# Side-chain swaps in a minibinder against Streptomyces LysW

The site addressed on the Streptomyces lysine biosynthesis protein LysW posed a problem of mixed chemistry. Leucine, tyrosine and methionine side chains lay among acidic residues and arginines, so a binder had to cover nonpolar surface while accommodating charges of both signs.

Target sequence: MDKVACAHCGQDWVRCYERKDTGRKFFLCPECESVWDLEDDLQEDTDMYLSEYLLTGDPAKDWEIITPCG

Starting binder, a helical protein of 82 residues: SNHALEEEFRRIAIENIHLARAKSPKAADMVQDIFIRKMAEVKEAMKMAKSGEISEREAARLIREATAEMEREFAEVMKRFQ

Here is the predicted structure of the unmutated complex.
Amino acid sequence: MDKVACAHCGQDWVRCYERKDTGRKFFLCPECESVWDLEDDLQEDTDMYLSEYLLTGDPAKDWEIITPCG
Amino acid sequence: SNHALEEEFRRIAIENIHLARAKSPKAADMVQDIFIRKMAEVKEAMKMAKSGEISEREAARLIREATAEMEREFAEVMKRFQ
Repeated sequence: MDKVACAHCGQDWVRCYERKDTGRKFFLCPECESVWDLEDDLQEDTDMYLSEYLLTGDPAKDWEIITPCG
Repeated sequence: SNHALEEEFRRIAIENIHLARAKSPKAADMVQDIFIRKMAEVKEAMKMAKSGEISEREAARLIREATAEMEREFAEVMKRFQ
């Protein structure tokens, strides 16, 4: 599987996650928490963060409701 | 302020995804789609005001408009999933 470096911070690989409550898949850099939606170009920068994307209202819960893609 | 307007925009989206999720995962996914598209408009308005391309007052107008449009689209989702 090809690895994609984070276009935002350059400090980690971009990985596939899905939110458990809806099944929606997205891409996330675990280091800076930048998010790309499924159809986004991973080579382009993003200005969306996990805390905005999920709409939980509580950043502490963001990592609880997502899981790596199978 | 424009930061306060953005905070209100986010608060409305958070409330609506919770309401939509109570109806179905599909409704929540549609609310999230709407939020992402409208949030891009809000971020663009704030970026243009920061750069001086538009005034702070014009950015505020654009943010309020995006918020109103987002709320109308959320209402349509809620009607569909009553």

All structures and binding outcomes were computed rather than measured. Each design was made from, and compared with, the best variant up to that point, called the template.

## 1. Arg10Asn and Ala13Gly

Against the target, the Arg10Asn/Ala13Gly form was predicted to perform far worse than the starting template. In binder helix 1, Arg10 had formed a salt bridge with target Glu52, and Ala13 had rested on target Leu55. The variant could not be placed reliably. Asparagine lacks the charge and glycine tends to destabilize helices, so either may have contributed.

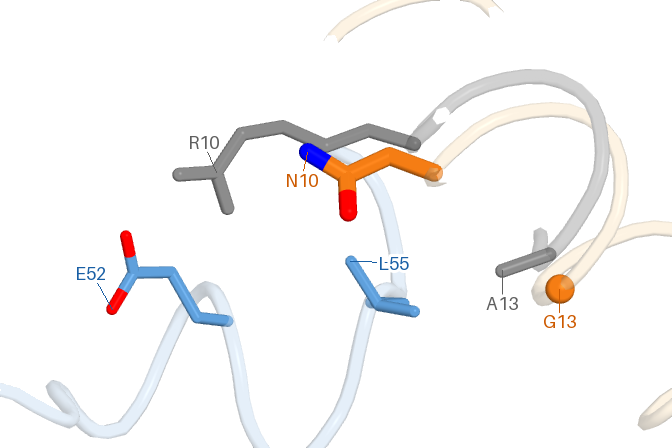
Arg10Asn and Ala13Gly, with old side chains in gray, new ones in orange, and target Glu52 and Leu55 in blue. The close-ups each come from a single predicted structure, whose polar contacts are dashed; the text goes by what most predictions agree on, which may be fewer bonds.

## 2. Asp29Gln and Gln32Ile

The result for Asp29Gln with Gln32Ile was much poorer predicted binding. In binder helix 2, Asp29 had paired with target Arg24, while Gln32 had hydrogen-bonded to target Arg19 and the backbone of target Tyr53. No dependable binding mode emerged, plausibly because the swaps removed both a negative charge and the hydrogen-bonding amide at position 32.

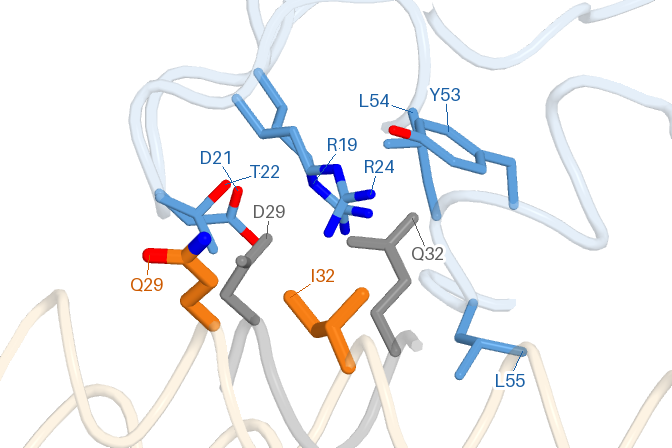
Asp29Gln and Gln32Ile near target Arg19, Arg24 and Tyr53.

## 3. Ile17Met and Gln32Arg

Applied to the template, Ile17Met and Gln32Arg strongly disfavored modelled binding. Binder Ile17, in helix 1, had lain against target Leu55, and the new contacts were uncertain. Arginine at position 32 would bring positive charge toward target Arg19 and Arg24, although the more flexible methionine could also have mattered.

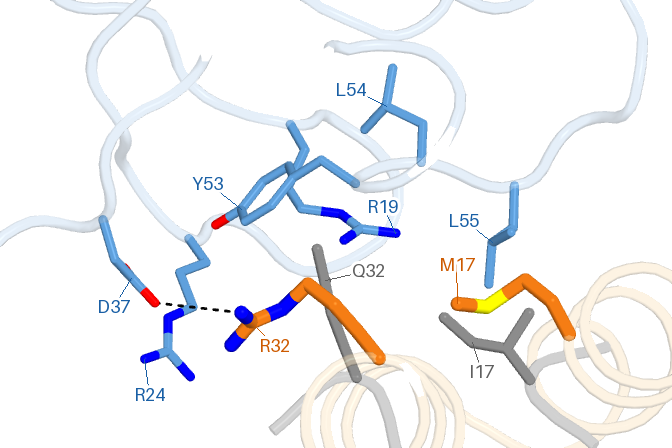
Ile17Met and Gln32Arg with target Arg19, Arg24, Tyr53 and Leu55.

## 4. Gln32Lys and Arg57Lys

Binding was computed for Gln32Lys with Arg57Lys, which hurt it severely. The complex had no reliable arrangement. Binder Arg57, in helix 3, had made no consistent target contact, so suspicion fell on position 32, where lysine could not accept a hydrogen bond from target Arg19. Neither swap was tested alone.

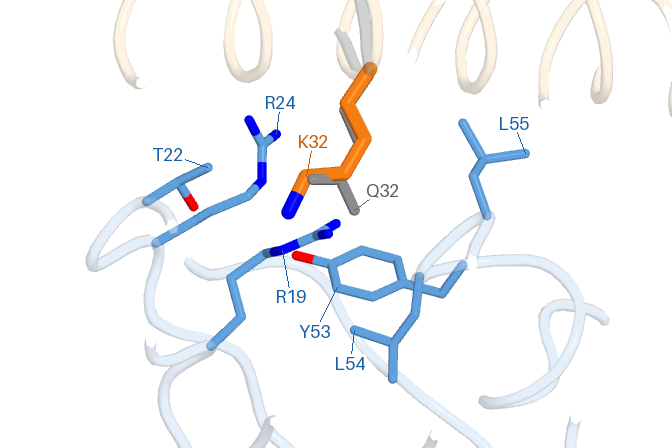
Gln32Lys laid onto the template's pose, near target Arg19, Arg24 and Tyr53.

## 5. Arg21Asp and Phe35Ser

The Arg21Asp/Phe35Ser form performed far worse than the template in the prediction. Binder Arg21 (helix 1) had formed a salt bridge with target Asp21, and binder Phe35 (helix 2) had covered target Glu52 and Leu55. The variant's placement was unresolved. Setting acid against acid and removing an aromatic ring were both plausible causes.

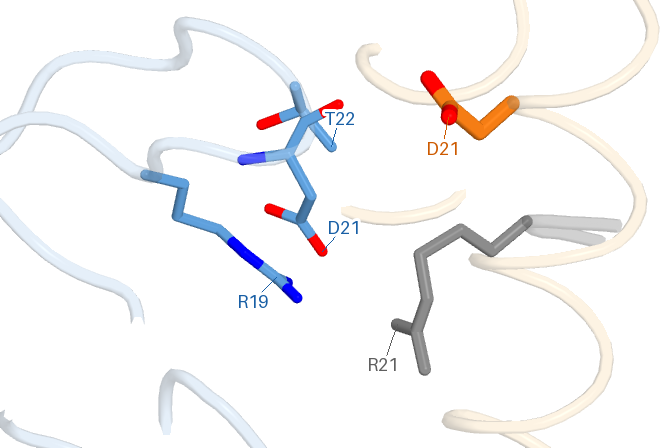
Binder Arg21Asp beside target Arg19, Asp21 and Thr22.

## 6. Asp29Pro and Ile36Val

For Asp29Pro with Ile36Val, the predicted outcome was much poorer binding. Binder Asp29 had engaged target Arg24, and Ile36, further along helix 2, had leaned on target Tyr53. No credible complex was obtained. Proline removed the charge and may have distorted the helix, while valine offered less reach toward the tyrosine.

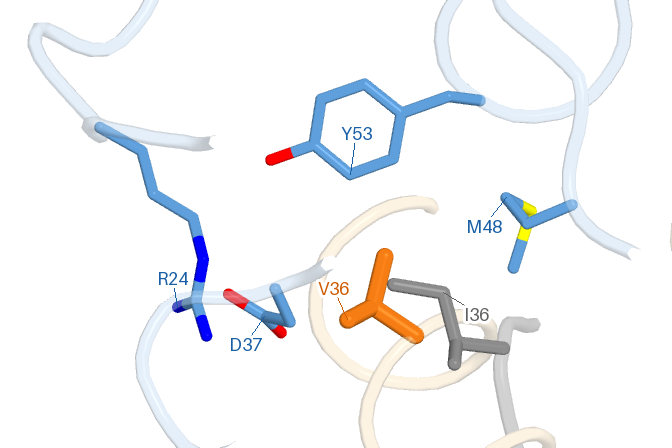
Ile36Val with target Arg24, Asp37, Met48 and Tyr53.

## 7. Arg10Lys and Ala40Lys

Applied to the template, Arg10Lys and Ala40Lys strongly favored predicted binding. Binder Lys10 kept arginine's packing and salt bridge with target Glu52. In helix 2, Ala40 had lacked a stable partner, whereas Lys40 formed a salt bridge with target Asp40. The added charge pair offered a likely explanation, but the two effects were not separated. Both swaps were carried forward in the new template.

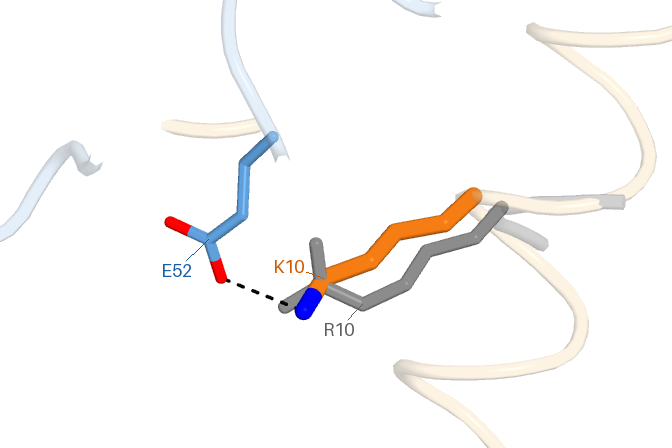
Arg10Lys beside target Glu52.

## 8. Gln32Lys and Ile36Phe

Binding was modelled for Gln32Lys with Ile36Phe, which weakened it greatly. Both original residues had contacted target Tyr53, the glutamine through a backbone hydrogen bond and the isoleucine through packing. Their replacements could not be positioned with confidence. Lysine may have been repelled by the target's arginines, and phenylalanine may have crowded the tyrosine.

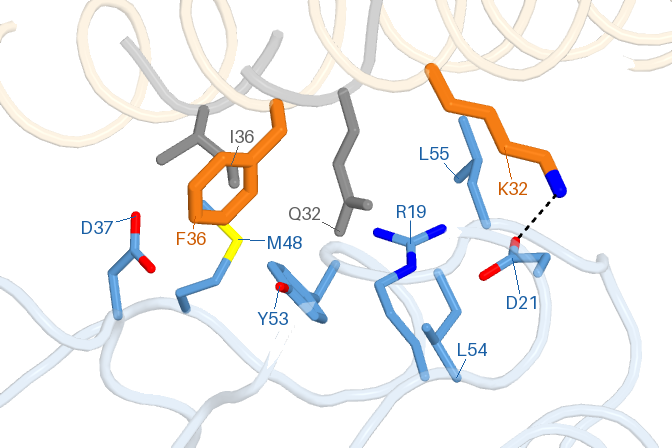
Gln32Lys and Ile36Phe near target Arg19, Met48 and Tyr53.

## 9. Asp29Lys and Ile36Val

Against LysW, the Asp29Lys/Ile36Val form was expected to perform far worse than the template. Binder Asp29 had touched target Thr22 and paired with target Arg24, so reversing its charge probably introduced repulsion. Again no trustworthy complex resulted. As in design 6, any cost of shortening Ile36 beside target Tyr53 was confounded with the swap at position 29.

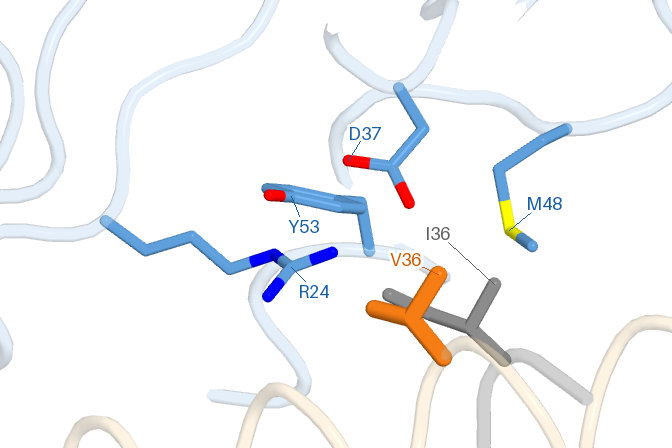
Ile36Val among target Arg24, Asp37, Met48 and Tyr53.

## 10. Ile17Val and Gln32Leu

The verdict on Ile17Val with Gln32Leu was much poorer computed binding. Binder Val17 still reached target Leu55, and Leu32 settled against target Leu54 and Leu55, but the hydrogen bonds to target Arg19 and Tyr53 disappeared. Binder Ala13, Ile14 and Arg21 also lost some packing. New links, from binder Arg21 to the target Leu54 backbone and from binder Asp29 to target Arg19, apparently did not compensate.

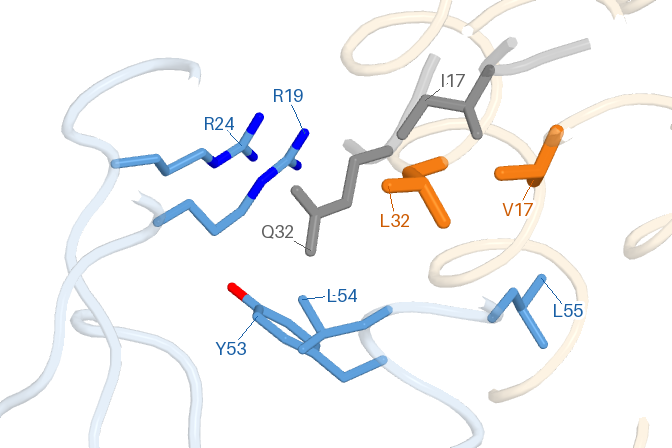
Ile17Val and Gln32Leu with target Arg19, Tyr53, Leu54 and Leu55.

## 11. Ile36Tyr and Met39Ile

Introduced into the template, Ile36Tyr and Met39Ile heavily disfavored predicted binding. These helix 2 positions had packed against target Tyr53 and Met48, respectively. The new interface was too uncertain to interpret, but a bulky ring and a branched side chain may have fitted this nonpolar patch poorly.

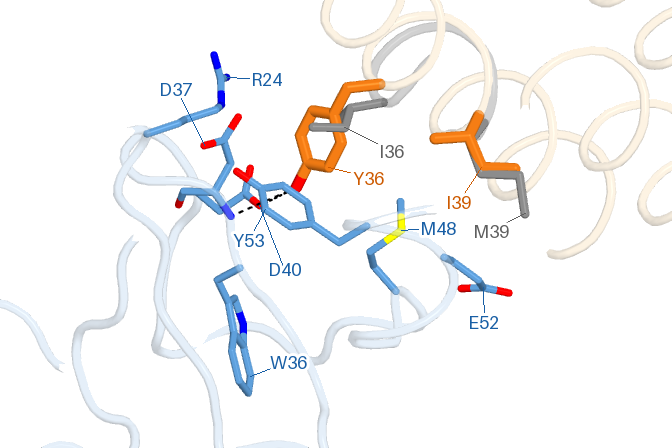
Ile36Tyr and Met39Ile near target Met48, Glu52 and Tyr53.

## 12. Ile17Phe and His18Asn

Binding was evaluated for Ile17Phe with His18Asn, which helped it in the prediction. Binder Phe17 retained the contact with target Leu55 and extended to target Arg19, whose flat, charged group can associate with aromatic rings. Binder His18 had only grazed target Leu55 and Thr56, and Asn18 had no persistent contact. Binder Gln32 also gained packing against target Leu55. Broader coverage may explain the gain, which belonged to the pair, and both swaps entered the template.

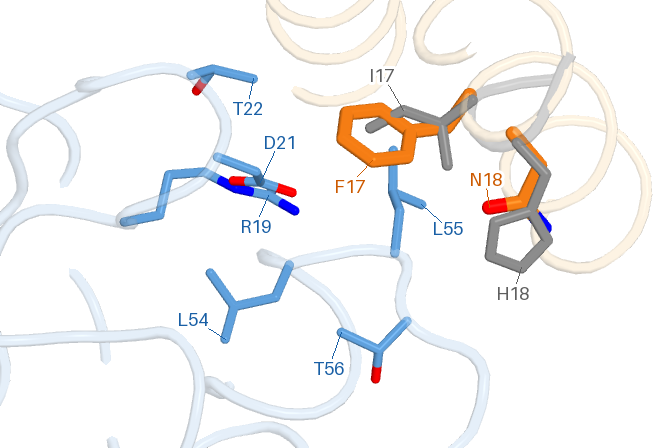
Ile17Phe and His18Asn with target Arg19, Leu55 and Thr56.

## 13. Gln32Arg and Ile36Arg

The Gln32Arg/Ile36Arg form was predicted to fare far worse than the updated template. Long cations replaced both a hydrogen-bonding partner and a nonpolar partner of target Tyr53, and no reliable docking geometry was found. Crowding, or repulsion from target Arg19 and Arg24, could have been responsible.

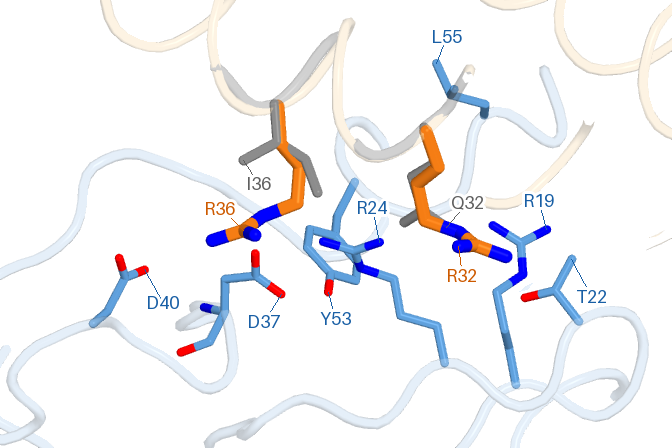
Gln32Arg and Ile36Arg laid onto the template's pose, near target Arg19, Arg24 and Tyr53.

## 14. Ala13Leu and Arg21Asn

The net effect of Ala13Leu with Arg21Asn was much poorer modelled binding. Binder Leu13 packed against target Leu55, which alanine had only brushed in this template. Binder Asn21, however, lost the salt bridge to target Asp21 and scarcely reached that residue. This loss may have outweighed the added packing, including that of binder Phe35 on target Met48 and Tyr53.

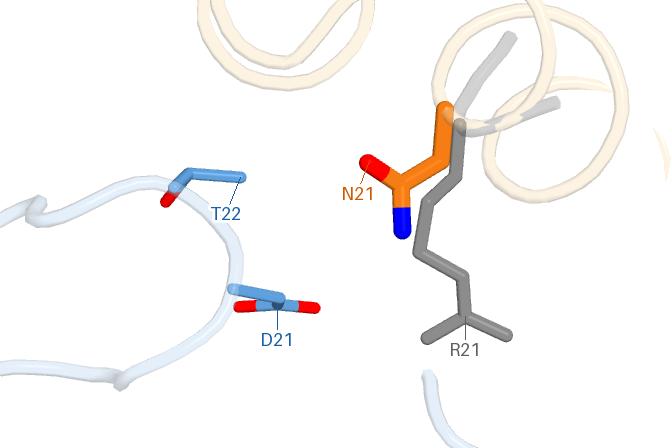
Binder Arg21Asn beside target Asp21 and Thr22.

## 15. Met39Tyr and Lys43His

Applied to the template, Met39Tyr and Lys43His were roughly neutral for predicted binding. Binder Tyr39 kept the contact with target Met48 and added hydrogen bonds to target Glu52 and the target Asp47 backbone. One helical turn away, His43 still touched target Asp47 but lacked lysine's hydrogen bond to that backbone and its salt bridge with target Glu52. Gains and losses seemed to cancel, and the template was retained.

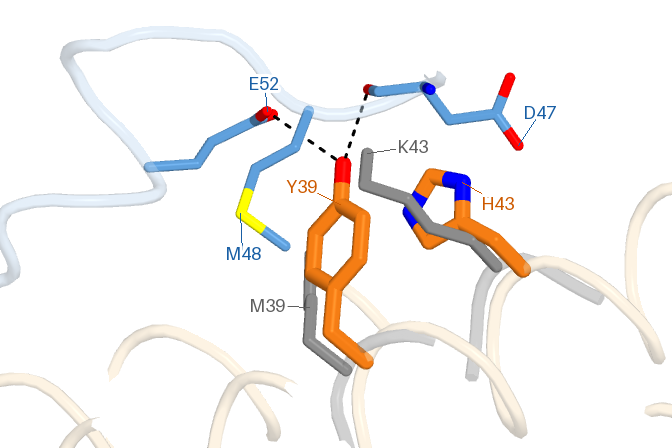
Met39Tyr and Lys43His with target Asp47, Met48 and Glu52.

## 16. Ala13Phe and Ile14Phe

Binding was computed for Ala13Phe with Ile14Phe, which hurt it. In binder helix 1, Phe13 made fuller contact with target Leu55, while position 14 shifted from target Leu55 and Gly57 to Thr56 and Gly57. Binder Phe17 and Gln32 lost their packing on that leucine, and binder Phe35 left target Glu52, suggesting that the new rings displaced useful contacts.

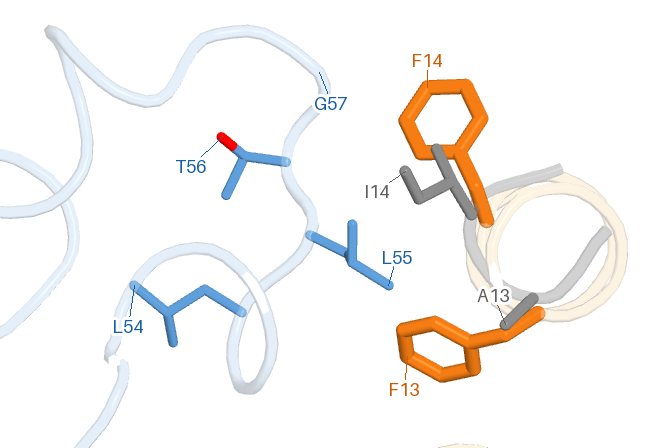
Ala13Phe and Ile14Phe near target Leu55, Thr56 and Gly57.

## 17. Gln32Ile and Lys43Arg

Against the target, the Gln32Ile/Lys43Arg form was predicted to perform worse than the template. Binder Arg43 preserved lysine's contacts and added a salt bridge with target Asp47. Binder Ile32 lay against target Arg19 and Arg24 but could not supply glutamine's hydrogen bonds, the likelier source of the decline.

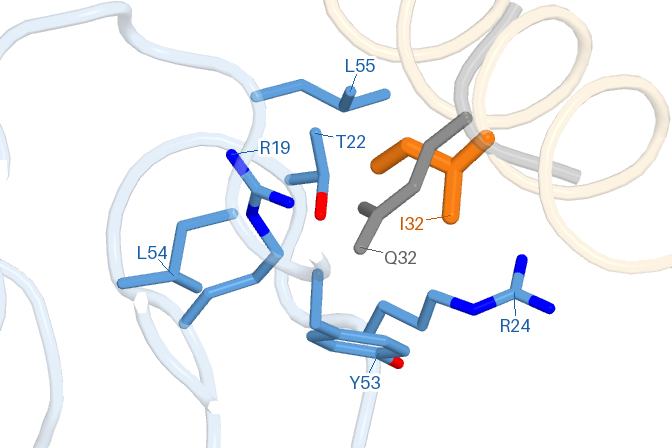
Gln32Ile with target Arg19, Arg24, Tyr53 and Leu55.

## What the predictions favored

Design 12 was the best overall, with far better predicted binding than the start and a confidently modelled interface. It carried Arg10Lys, Ile17Phe, His18Asn and Ala40Lys.

Final sequence: SNHALEEEFKRIAIENFNLARAKSPKAADMVQDIFIRKMKEVKEAMKMAKSGEISEREAARLIREATAEMEREFAEVMKRFQ

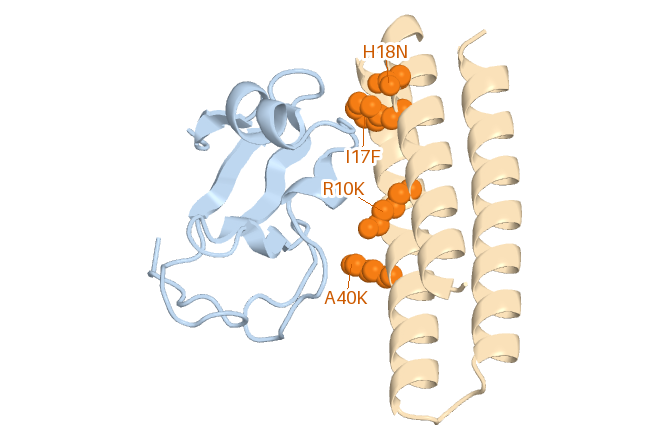
The final complex, with the target in pale blue, the binder in pale orange, and side chains that differ from the start as orange spheres.

Because swaps came in pairs, the preferences at individual positions remained inferences. The predictions favored nonpolar coverage of target Leu55 by binder Ile14, Phe17 and Phe35, with binder Ile36 on target Tyr53 and binder Met39 on target Met48. Matched charges surrounded this patch: binder Lys10 and Lys43 faced target Glu52, binder Arg21 faced target Asp21, binder Lys40 faced target Asp40, and binder Asp29 and Asp33 faced target Arg24. At binder position 32 they favored glutamine, a neutral amide linking target Arg19 and the target Tyr53 backbone.

Every design that replaced binder Arg21, Asp29, Gln32 or Ile36 ranked below its template. The predictions thus argued against cationic or purely nonpolar side chains at position 32, resizing position 36, and giving up salt bridges without compensating polar contacts. They also disfavored placing aromatic rings at both positions 13 and 14.